# Minibinder variants against an Lrp/AsnC family transcriptional regulator

Target, from an Anaerolineales bacterium: MAYTDIAHELDISEATVRSRVKRLLESKMLQIVGIADPRYLNLEAPAMIGLVVKAGETDKVAQEIGKFPEVSYMFMASGSYNLFVAIYCKDKEHLVDFLENKLGKLEHIESSETFMILKMHKMSYRWDEVLPPSGEQLVDLDWETLEEFKS

Starting binder: SPDLTLTEFMAIVIRLSERLERNGLTDEDQAELQDALRRFMRPFKIEGIIAWRLILTAENGNSVTVTVPVDDDDDQ

Predicted structure:
Amino acid sequence: MAYTDIAHELDISEATVRSRVKRLLESKMLQIVGIADPRYLNLEAPAMIGLVVKAGETDKVAQEIGKFPEVSYMFMASGSYNLFVAIYCKDKEHLVDFLENKLGKLEHIESSETFMILKMHKMSYRWDEVLPPSGEQLVDLDWETLEEFKS
Amino acid sequence: SPDLTLTEFMAIVIRLSERLERNGLTDEDQAELQDALRRFMRPFKIEGIIAWRLILTAENGNSVTVTVPVDDDDDQ
């Protein structure tokens, strides 16, 4: 572990470095996640769901929906739907289960429409800070594990 | 730009985490964090991963997120 080198570079004590690294990693204040191509993960039922959420409840409902691993990104919108949710499911059975047992259990959803995505023409992750990823593979930062991959 | 070692990367993260706690990050700080993420993750080519995202959160609730695409060049 290179705590001494970090301490020298930052001009602080090694004990301080250990404390800050521990806080960053154990409290998940630093997270690095990989964004996977859903086609590689065999996620064959991508869908966009348009929701009409009761006025005043949209942020609360979005917070609950954001906990589901199937959700890739989600945004509030104007128009007939006030919340859109992009999901990636393994297959149609997974999609039905999500709709009935996760989404269907939430309060304050007045209506929904599911748009099955039939063909993905473009997907880009050059939009910093716009789309929270779902189905991402988390890469836990472990100094011993990461050092194995360095040349 | 050369790849970053874990030590170099963590030094940048620790310094920027303290700035995030105090004042938030400037555009230049965010660009530095994004560049550091790119240079640290560049040697890690994992099949099926198309981008890396770093989320840095301070105890005061301030947060910053940067995302870098995985290079499509087969060279390292």
């Amino acid at each position: 572990m290179a705590y001494t080198d970090i301490a020298h570079e930052l001009d602080i004590s090694e004990a301080t470095v250990r404390s800050r690294v521990k806080r960053l990693l154990e409290s998940k204040m630093l997270q690095i996640v990989g964004i996977a191509d859903p086609r590689y993960l065999n996620l064959e039922a991508p869908a966009m769901i348009g929701l009409v959420v009761k006025a005043g409840e949209t942020d609360k409902v979005a917070q609950e929906i954001g906990k589901f691993p199937e959700v890739s990104y989600m945004f509030m919108a104007s128009g007939s739907y006030n919340l859109f949710v992009a999901i990636y499911c393994k297959d149609k059975e997974h999609l039905v289960d999500f709709l009935e047992n996760k989404l269907g259990k939430l309060e304050h959803i007045e209506s929904s429409e599911t748009f099955m995505i039939l063909k993905m023409h473009k997907m880009s992750y050059r939009w910093d800070e716009v789309l929270p990823p779902s189905g991402e593979q988390l890469v836990d930062l472990d100094w011993e594990t990461l050092e194995e991959f360095k040349s | 730009s050369p790849d970053l070692t874990l030590t170099e990367f963590m030094a940048i993260v620790i310094r920027l985490s303290e700035r995030l706690e105090r004042n938030g990050l400037t555009d230049e700080d965010q660009a530095e964090l994004q560049d550091a993420l790119r240079r640290f993750m560049r040697p890690f080519k994992i099949e099926g991963i198309i981008a890396w995202r770093l989320i840095l959160t301070a105890e005061n609730g301030n947060s910053v997120t940067v995302t870098v695409p995985v290079d499509d060049d087969d060279d390292q």

All structures and binding outcomes here are computational predictions, and none comes from an assay.

## The binder's central loop and first strand

After Gly48→Phe, predicted affinity for the target was higher. The binder's loop kept its backbone hydrogen bond to target Asp37, and the new ring lay against target Tyr40, probably covering surface that glycine had left bare. This mutant became the running best.

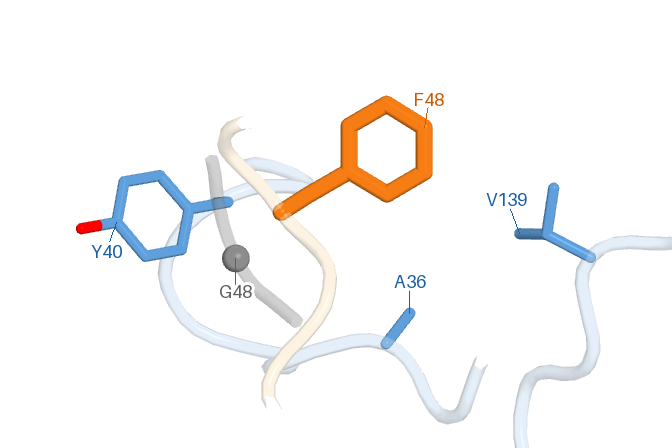
Gly48→Phe near target Ala36, Tyr40 and Val139, with the old side chain gray, the new one orange and target residues blue. Only one of the repeated predictions is pictured each time, with dashes for its possible hydrogen bonds; the description keeps to bonds found in a majority of the models.

The Phe48→Met swap was neutral for predicted binding. Methionine also reached target Tyr40 and kept the bond to Asp37, suggesting that the site needed nonpolar bulk more than a ring. Phe48 stayed.

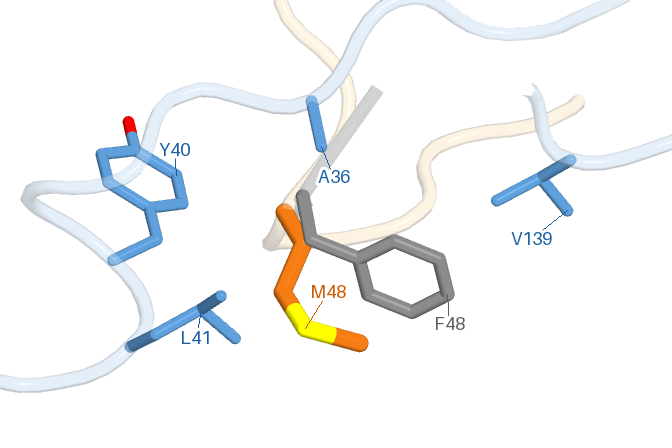
Phe48→Met near target Ala36, Tyr40, Leu41 and Val139.

With Ile50→Val, computed binding stayed put. The shorter side chain, likewise β-branched and suited to a strand, touched target Ile35 and Asp37, and the backbone bond to Ile35 persisted. Ile50 was retained.

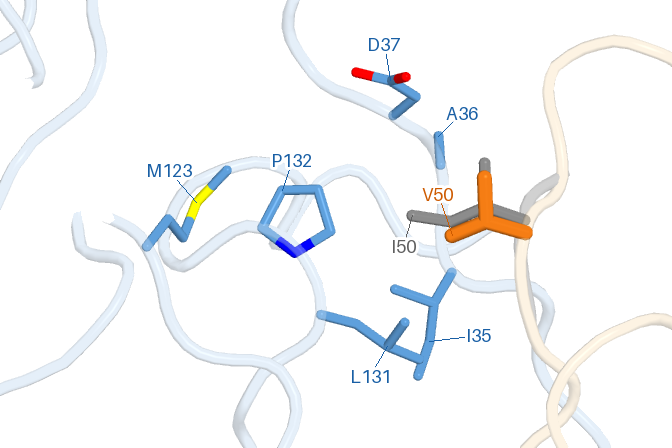
Ile50→Val near target Ile35, Ala36 and Asp37.

The next mutant combined Glu47→Ala and Ala58→Leu, which hurt predicted binding. Before and after, these positions only grazed target Tyr40 and Met29, respectively. Binder Glu59 stopped resting against target Arg23, but the contacts did not clearly explain the decline. Neither swap was kept.

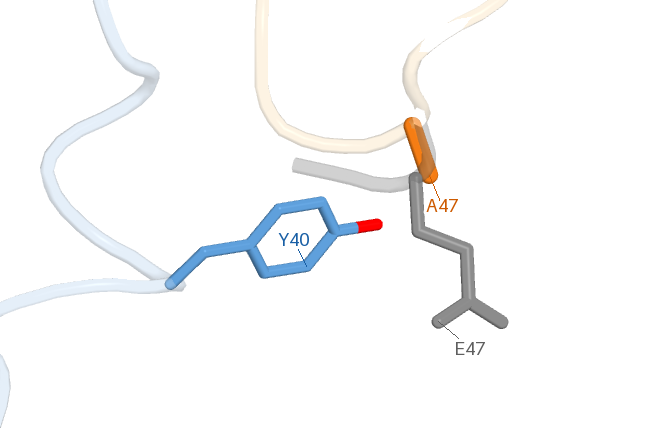
Glu47→Ala near target Tyr40.

## The first helix and surrounding positions

For Ser17→Trp, Phe44→Tyr and Thr67→Asp, predicted binding was essentially unchanged from the running best. Serine had only brushed target Leu24, whereas tryptophan spread across Arg20, Arg23, Leu24 and Met29. Binder Tyr44 newly reached target Leu146, Phe149 and Lys150, and binder Asp67 hydrogen-bonded to target Tyr125. Binder Glu18, however, no longer lay against target Arg20. The added contacts brought no net gain, and the set was dropped.

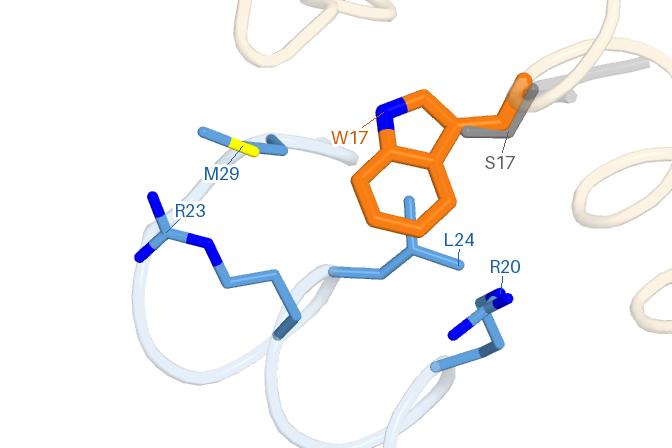
Ser17→Trp near target Arg20, Arg23, Leu24 and Met29.

After Phe9→His, Phe44→Leu and Leu54→Phe, predicted affinity was far lower, and the binder could not be placed reliably. Binder Phe9 and Leu54 had both contacted target Ile32, with Leu54 also covering Leu30. A more polar ring or a bulkier neighbor may have disturbed this hydrophobic patch, though no single swap could be blamed. The running best stood.

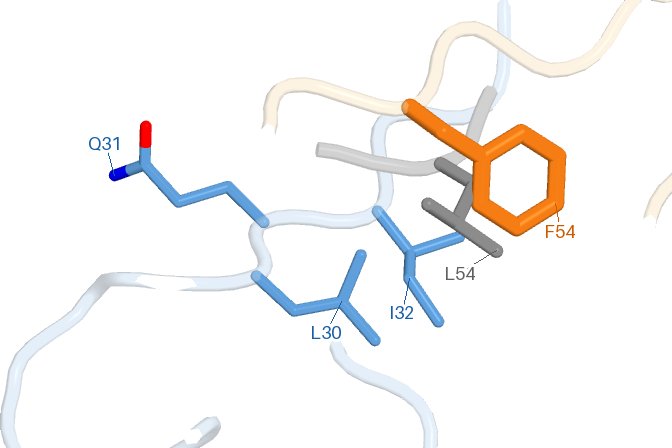
Leu54→Phe near target Leu30, Gln31 and Ile32.

The combination of Phe9→Tyr, Phe40→Ile and Ile46→Gln hurt modelled binding. Tyr9 only skimmed target Leu30 and Ile32, perhaps because its hydroxyl suited that nonpolar surface poorly. Position 40 lost its faint contacts with target Ile32, Trp143 and Leu146, while position 46 had no lasting contact either way. The mutant was discarded.

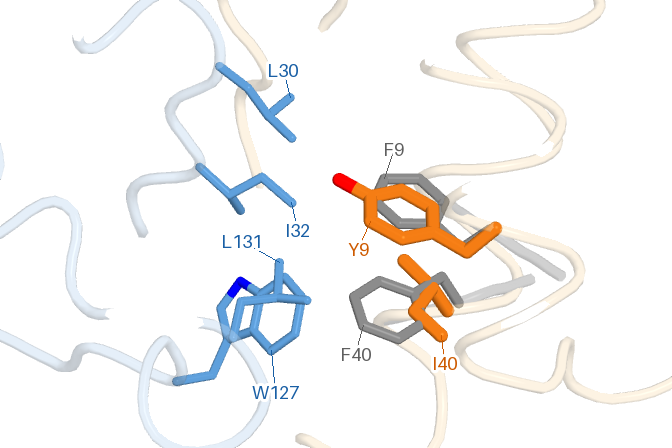
Phe9→Tyr and Phe40→Ile near target Leu30 and Ile32, with the old binder laid onto the new pose.

With Phe9→Val, Ala11→Leu and Phe44→Leu, predicted binding fell sharply. Leu11 added target Ile6 to its contacts and Leu44 reached target Phe149, but Val9 no longer held target Ile32, and binder Leu56 left target Leu30. Histidine, tyrosine and valine at position 9 had all accompanied losses, suggesting a need for a large, fully nonpolar side chain, although none was tested alone. These swaps were dropped.

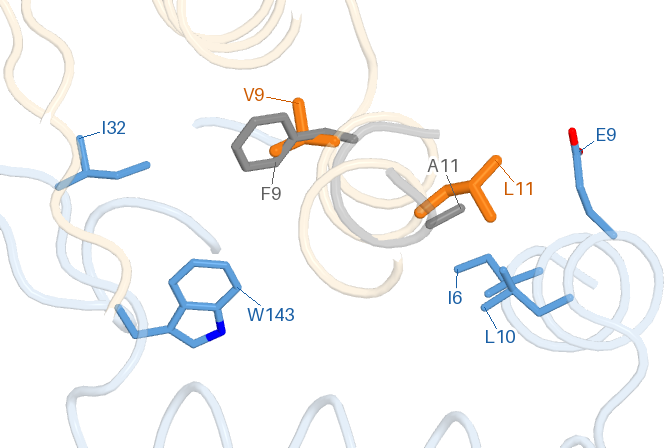
Ala11→Leu and Phe9→Val near target Ile6, Glu9, Leu10, Ile32 and Trp143.

For Leu6→Glu with Ser17→Trp, predicted binding improved on the running best. Leu6 had rested on target Trp143 and Leu146. Glu6 kept Trp143 and reached target Met1, hydrogen-bonding to its backbone. Trp17 again covered target Arg20, Arg23, Leu24 and Met29, where a broad ring could meet both nonpolar residues and arginine stems. Binder Thr7 and Lys45 also gained hydrogen bonds to the backbones of target Ala2 and Phe149, respectively. The swaps could not be credited separately, and both were carried forward.

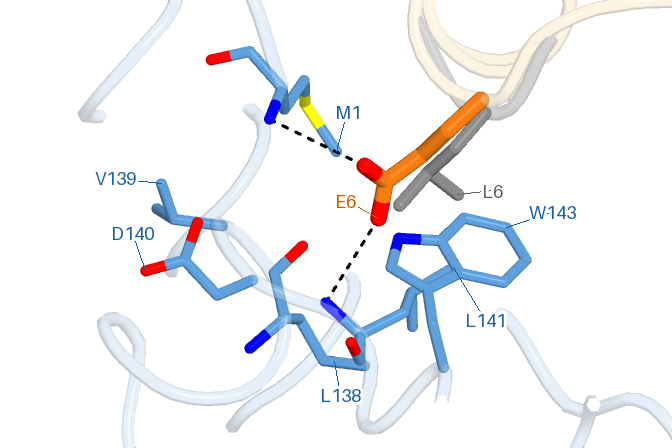
Leu6→Glu near target Met1, Leu141 and Trp143, with the old binder laid onto the new pose.

## The strand beside target Val33

After Arg53→Leu, predicted affinity was much lower, and no dependable complex emerged. Arg53 had paired its backbone with target Val33 and laid its side chain over Val33 and Ile35. Leucine could in principle make the same backbone bond, so the loss probably reflected arginine's reach or charge. Arg53 was kept.

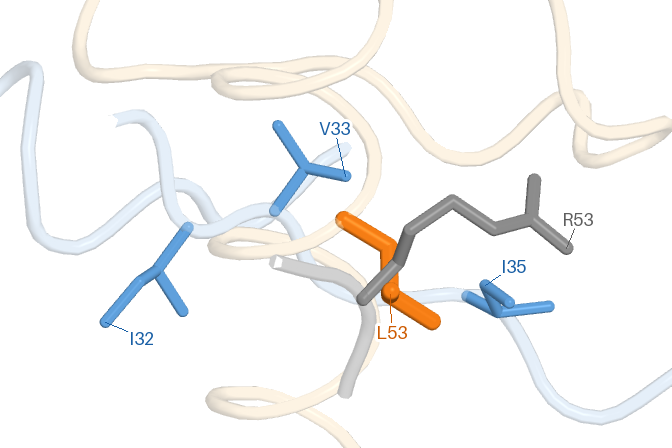
Arg53→Leu near target Ile32, Val33 and Ile35, with the variant laid onto the earlier design's pose.

The Glu47→Gln, Arg53→Met and Glu59→Phe swaps together badly hurt predicted binding, again leaving the binder's placement uncertain. Glu47 had hydrogen-bonded to target Tyr40, and Glu59 had formed a salt bridge with target Arg23 that phenylalanine could not make. The result fitted a need for Arg53 but did not isolate it. None was adopted.

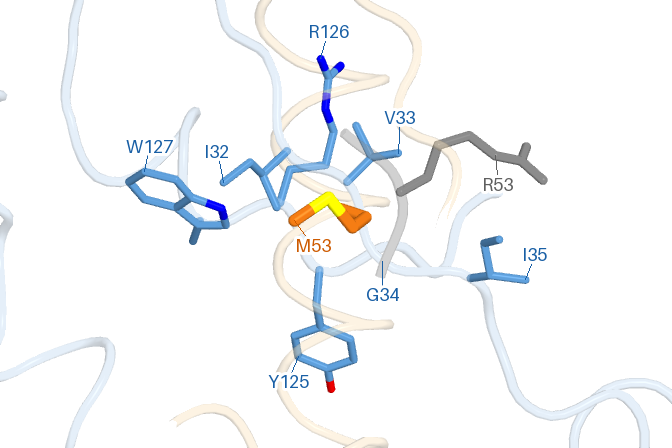
Arg53→Met near target Val33, Gly34 and Ile35, with the variant laid onto the earlier design's pose.

## The helix tip, loop and strand edge

With Glu6→Tyr and Pro43→Ser, computed binding went down. Tyr6 gave up target Met1 and Trp143 for glancing contact with Val21 and Leu25, and binder Thr7 lost its bond to target Ala2. Ser43 only grazed target Lys150, on which proline had rested. Either a bulky ring at the helix tip or a looser loop could have been responsible, and both swaps were dropped.

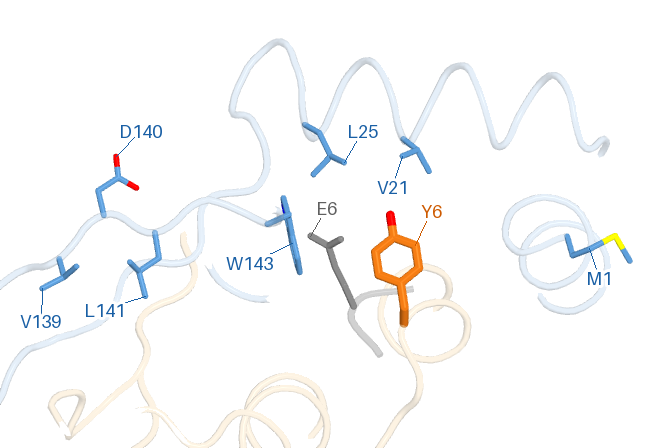
Glu6→Tyr near target Met1, Val21, Leu25 and Trp143.

Ile50→Val, tried on the newer running best, again left predicted binding unchanged. Valine preserved the backbone bond to target Ile35 and the contacts with Ile35 and Asp37, so isoleucine's extra carbon seemed dispensable. Ile50 remained.

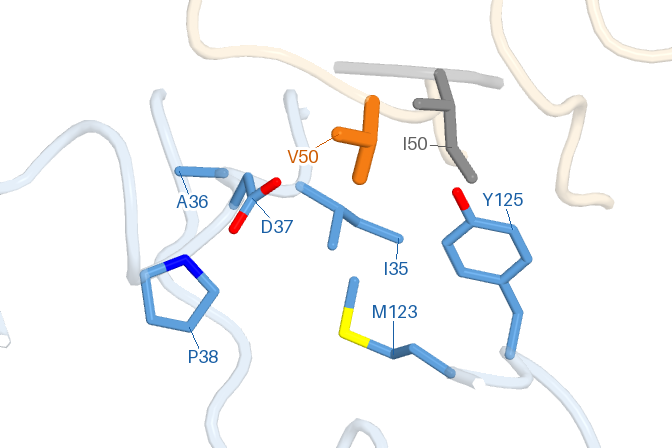
Ile50→Val near target Ile35, Asp37 and Tyr125.

For Glu6→Gln, predicted binding was level with the running best. Glutamine still lay against target Met1 and Trp143 but lacked the hydrogen bond to Met1, implying that neither this bond nor the negative charge was essential. Glu6 stayed.

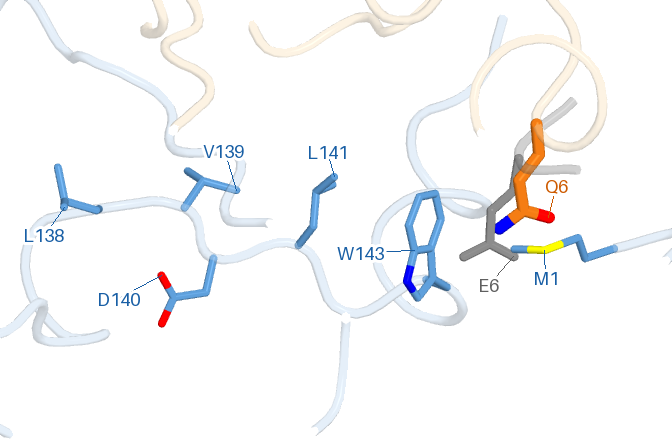
Glu6→Gln near target Met1, Leu141 and Trp143.

After Phe44→Ile, Lys45→Tyr and Ala51→Gly, predicted affinity was higher. Phe44 had contacted target Leu146, whereas Ile44 also reached Phe149 and Lys150. Tyr45 lost lysine's backbone bond to target Phe149, and Gly51 kept its backbone bond to target Ile35 while giving up side-chain contact. Binder Phe40 settled against target Ile32 and Lys150. A closer fit against the target's C-terminal end may have outweighed the losses, but no swap was isolated. This mutant became the running best.

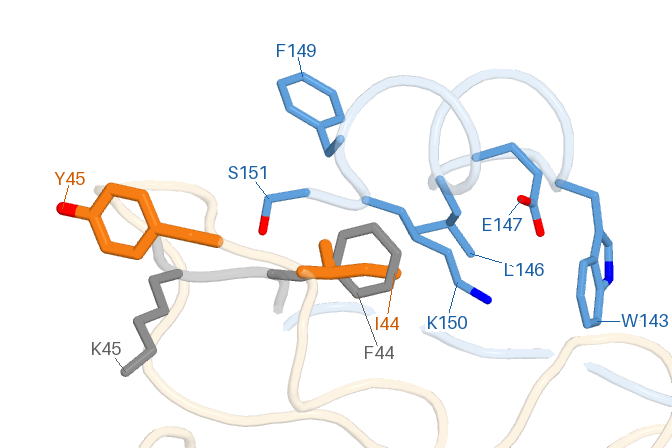
Phe44→Ile and Lys45→Tyr near target Leu146, Phe149, Lys150 and Ser151.

The Ile49→Val swap was neutral for modelled binding. Valine kept target Gly34 but no longer reached Val139, a contact that apparently mattered little. Ile49 was retained.

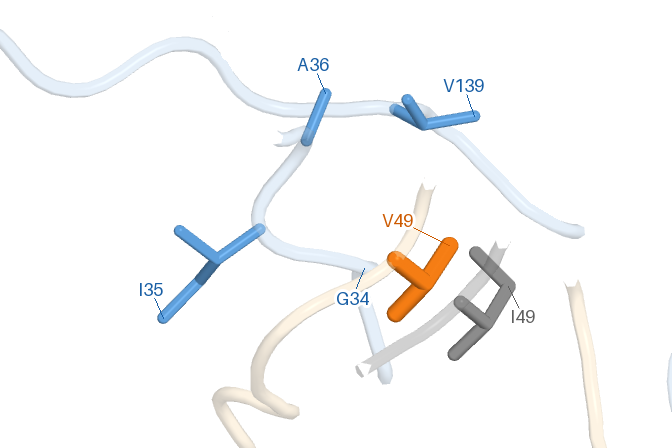
Ile49→Val near target Gly34 and Val139.

## The assembled interface

The best design carried Leu6→Glu, Ser17→Trp, Phe44→Ile, Lys45→Tyr, Gly48→Phe and Ala51→Gly. It was predicted to bind far better than the starting binder, with a confidently modelled interface.

Final binder: SPDLTETEFMAIVIRLWERLERNGLTDEDQAELQDALRRFMRPIYIEFIIGWRLILTAENGNSVTVTVPVDDDDDQ

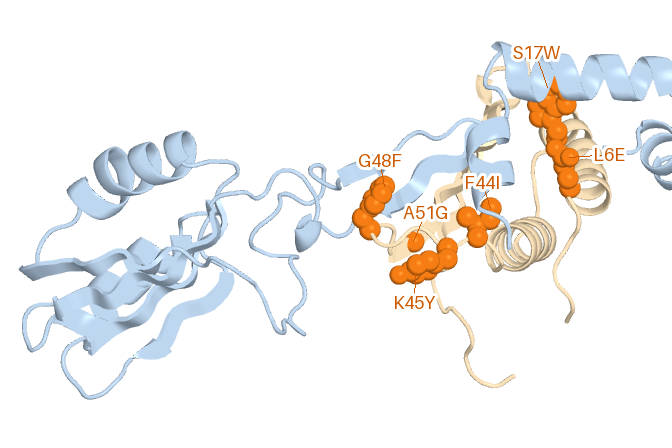
The whole final complex, with the target pale blue, the binder pale orange and side chains that differ from the start as orange spheres.

## What the target wants

The predictions favored a binder whose residues 48–57 paired their backbone with the target stretch from Met29 to Asp37. Beside it, binder Phe9, Phe40 and Leu54 gave nonpolar cover to target Ile32, with Leu54 also on Leu30. Position 48 favored a large hydrophobic side chain, Phe or Met, against target Tyr40. Arg53 lay over target Val33 and Ile35 and, in the final model, formed a salt bridge with Glu136, while binder Glu18 and Glu59 paired with target Arg20 and Arg23.

Trp17 across target Arg20, Arg23, Leu24 and Met29, and Ile44 against Leu146, Phe149 and Lys150, belonged to favored combinations. Position 6 accepted Glu or Gln beside target Met1 and Trp143, and positions 49 and 50 accepted Ile or Val.

The predictions argued most directly against replacing Arg53 with a nonpolar residue. On evidence from combined swaps, they also disfavored a smaller or more polar residue at position 9 and tyrosine at position 6. Extra contacts alone did not ensure better predicted binding.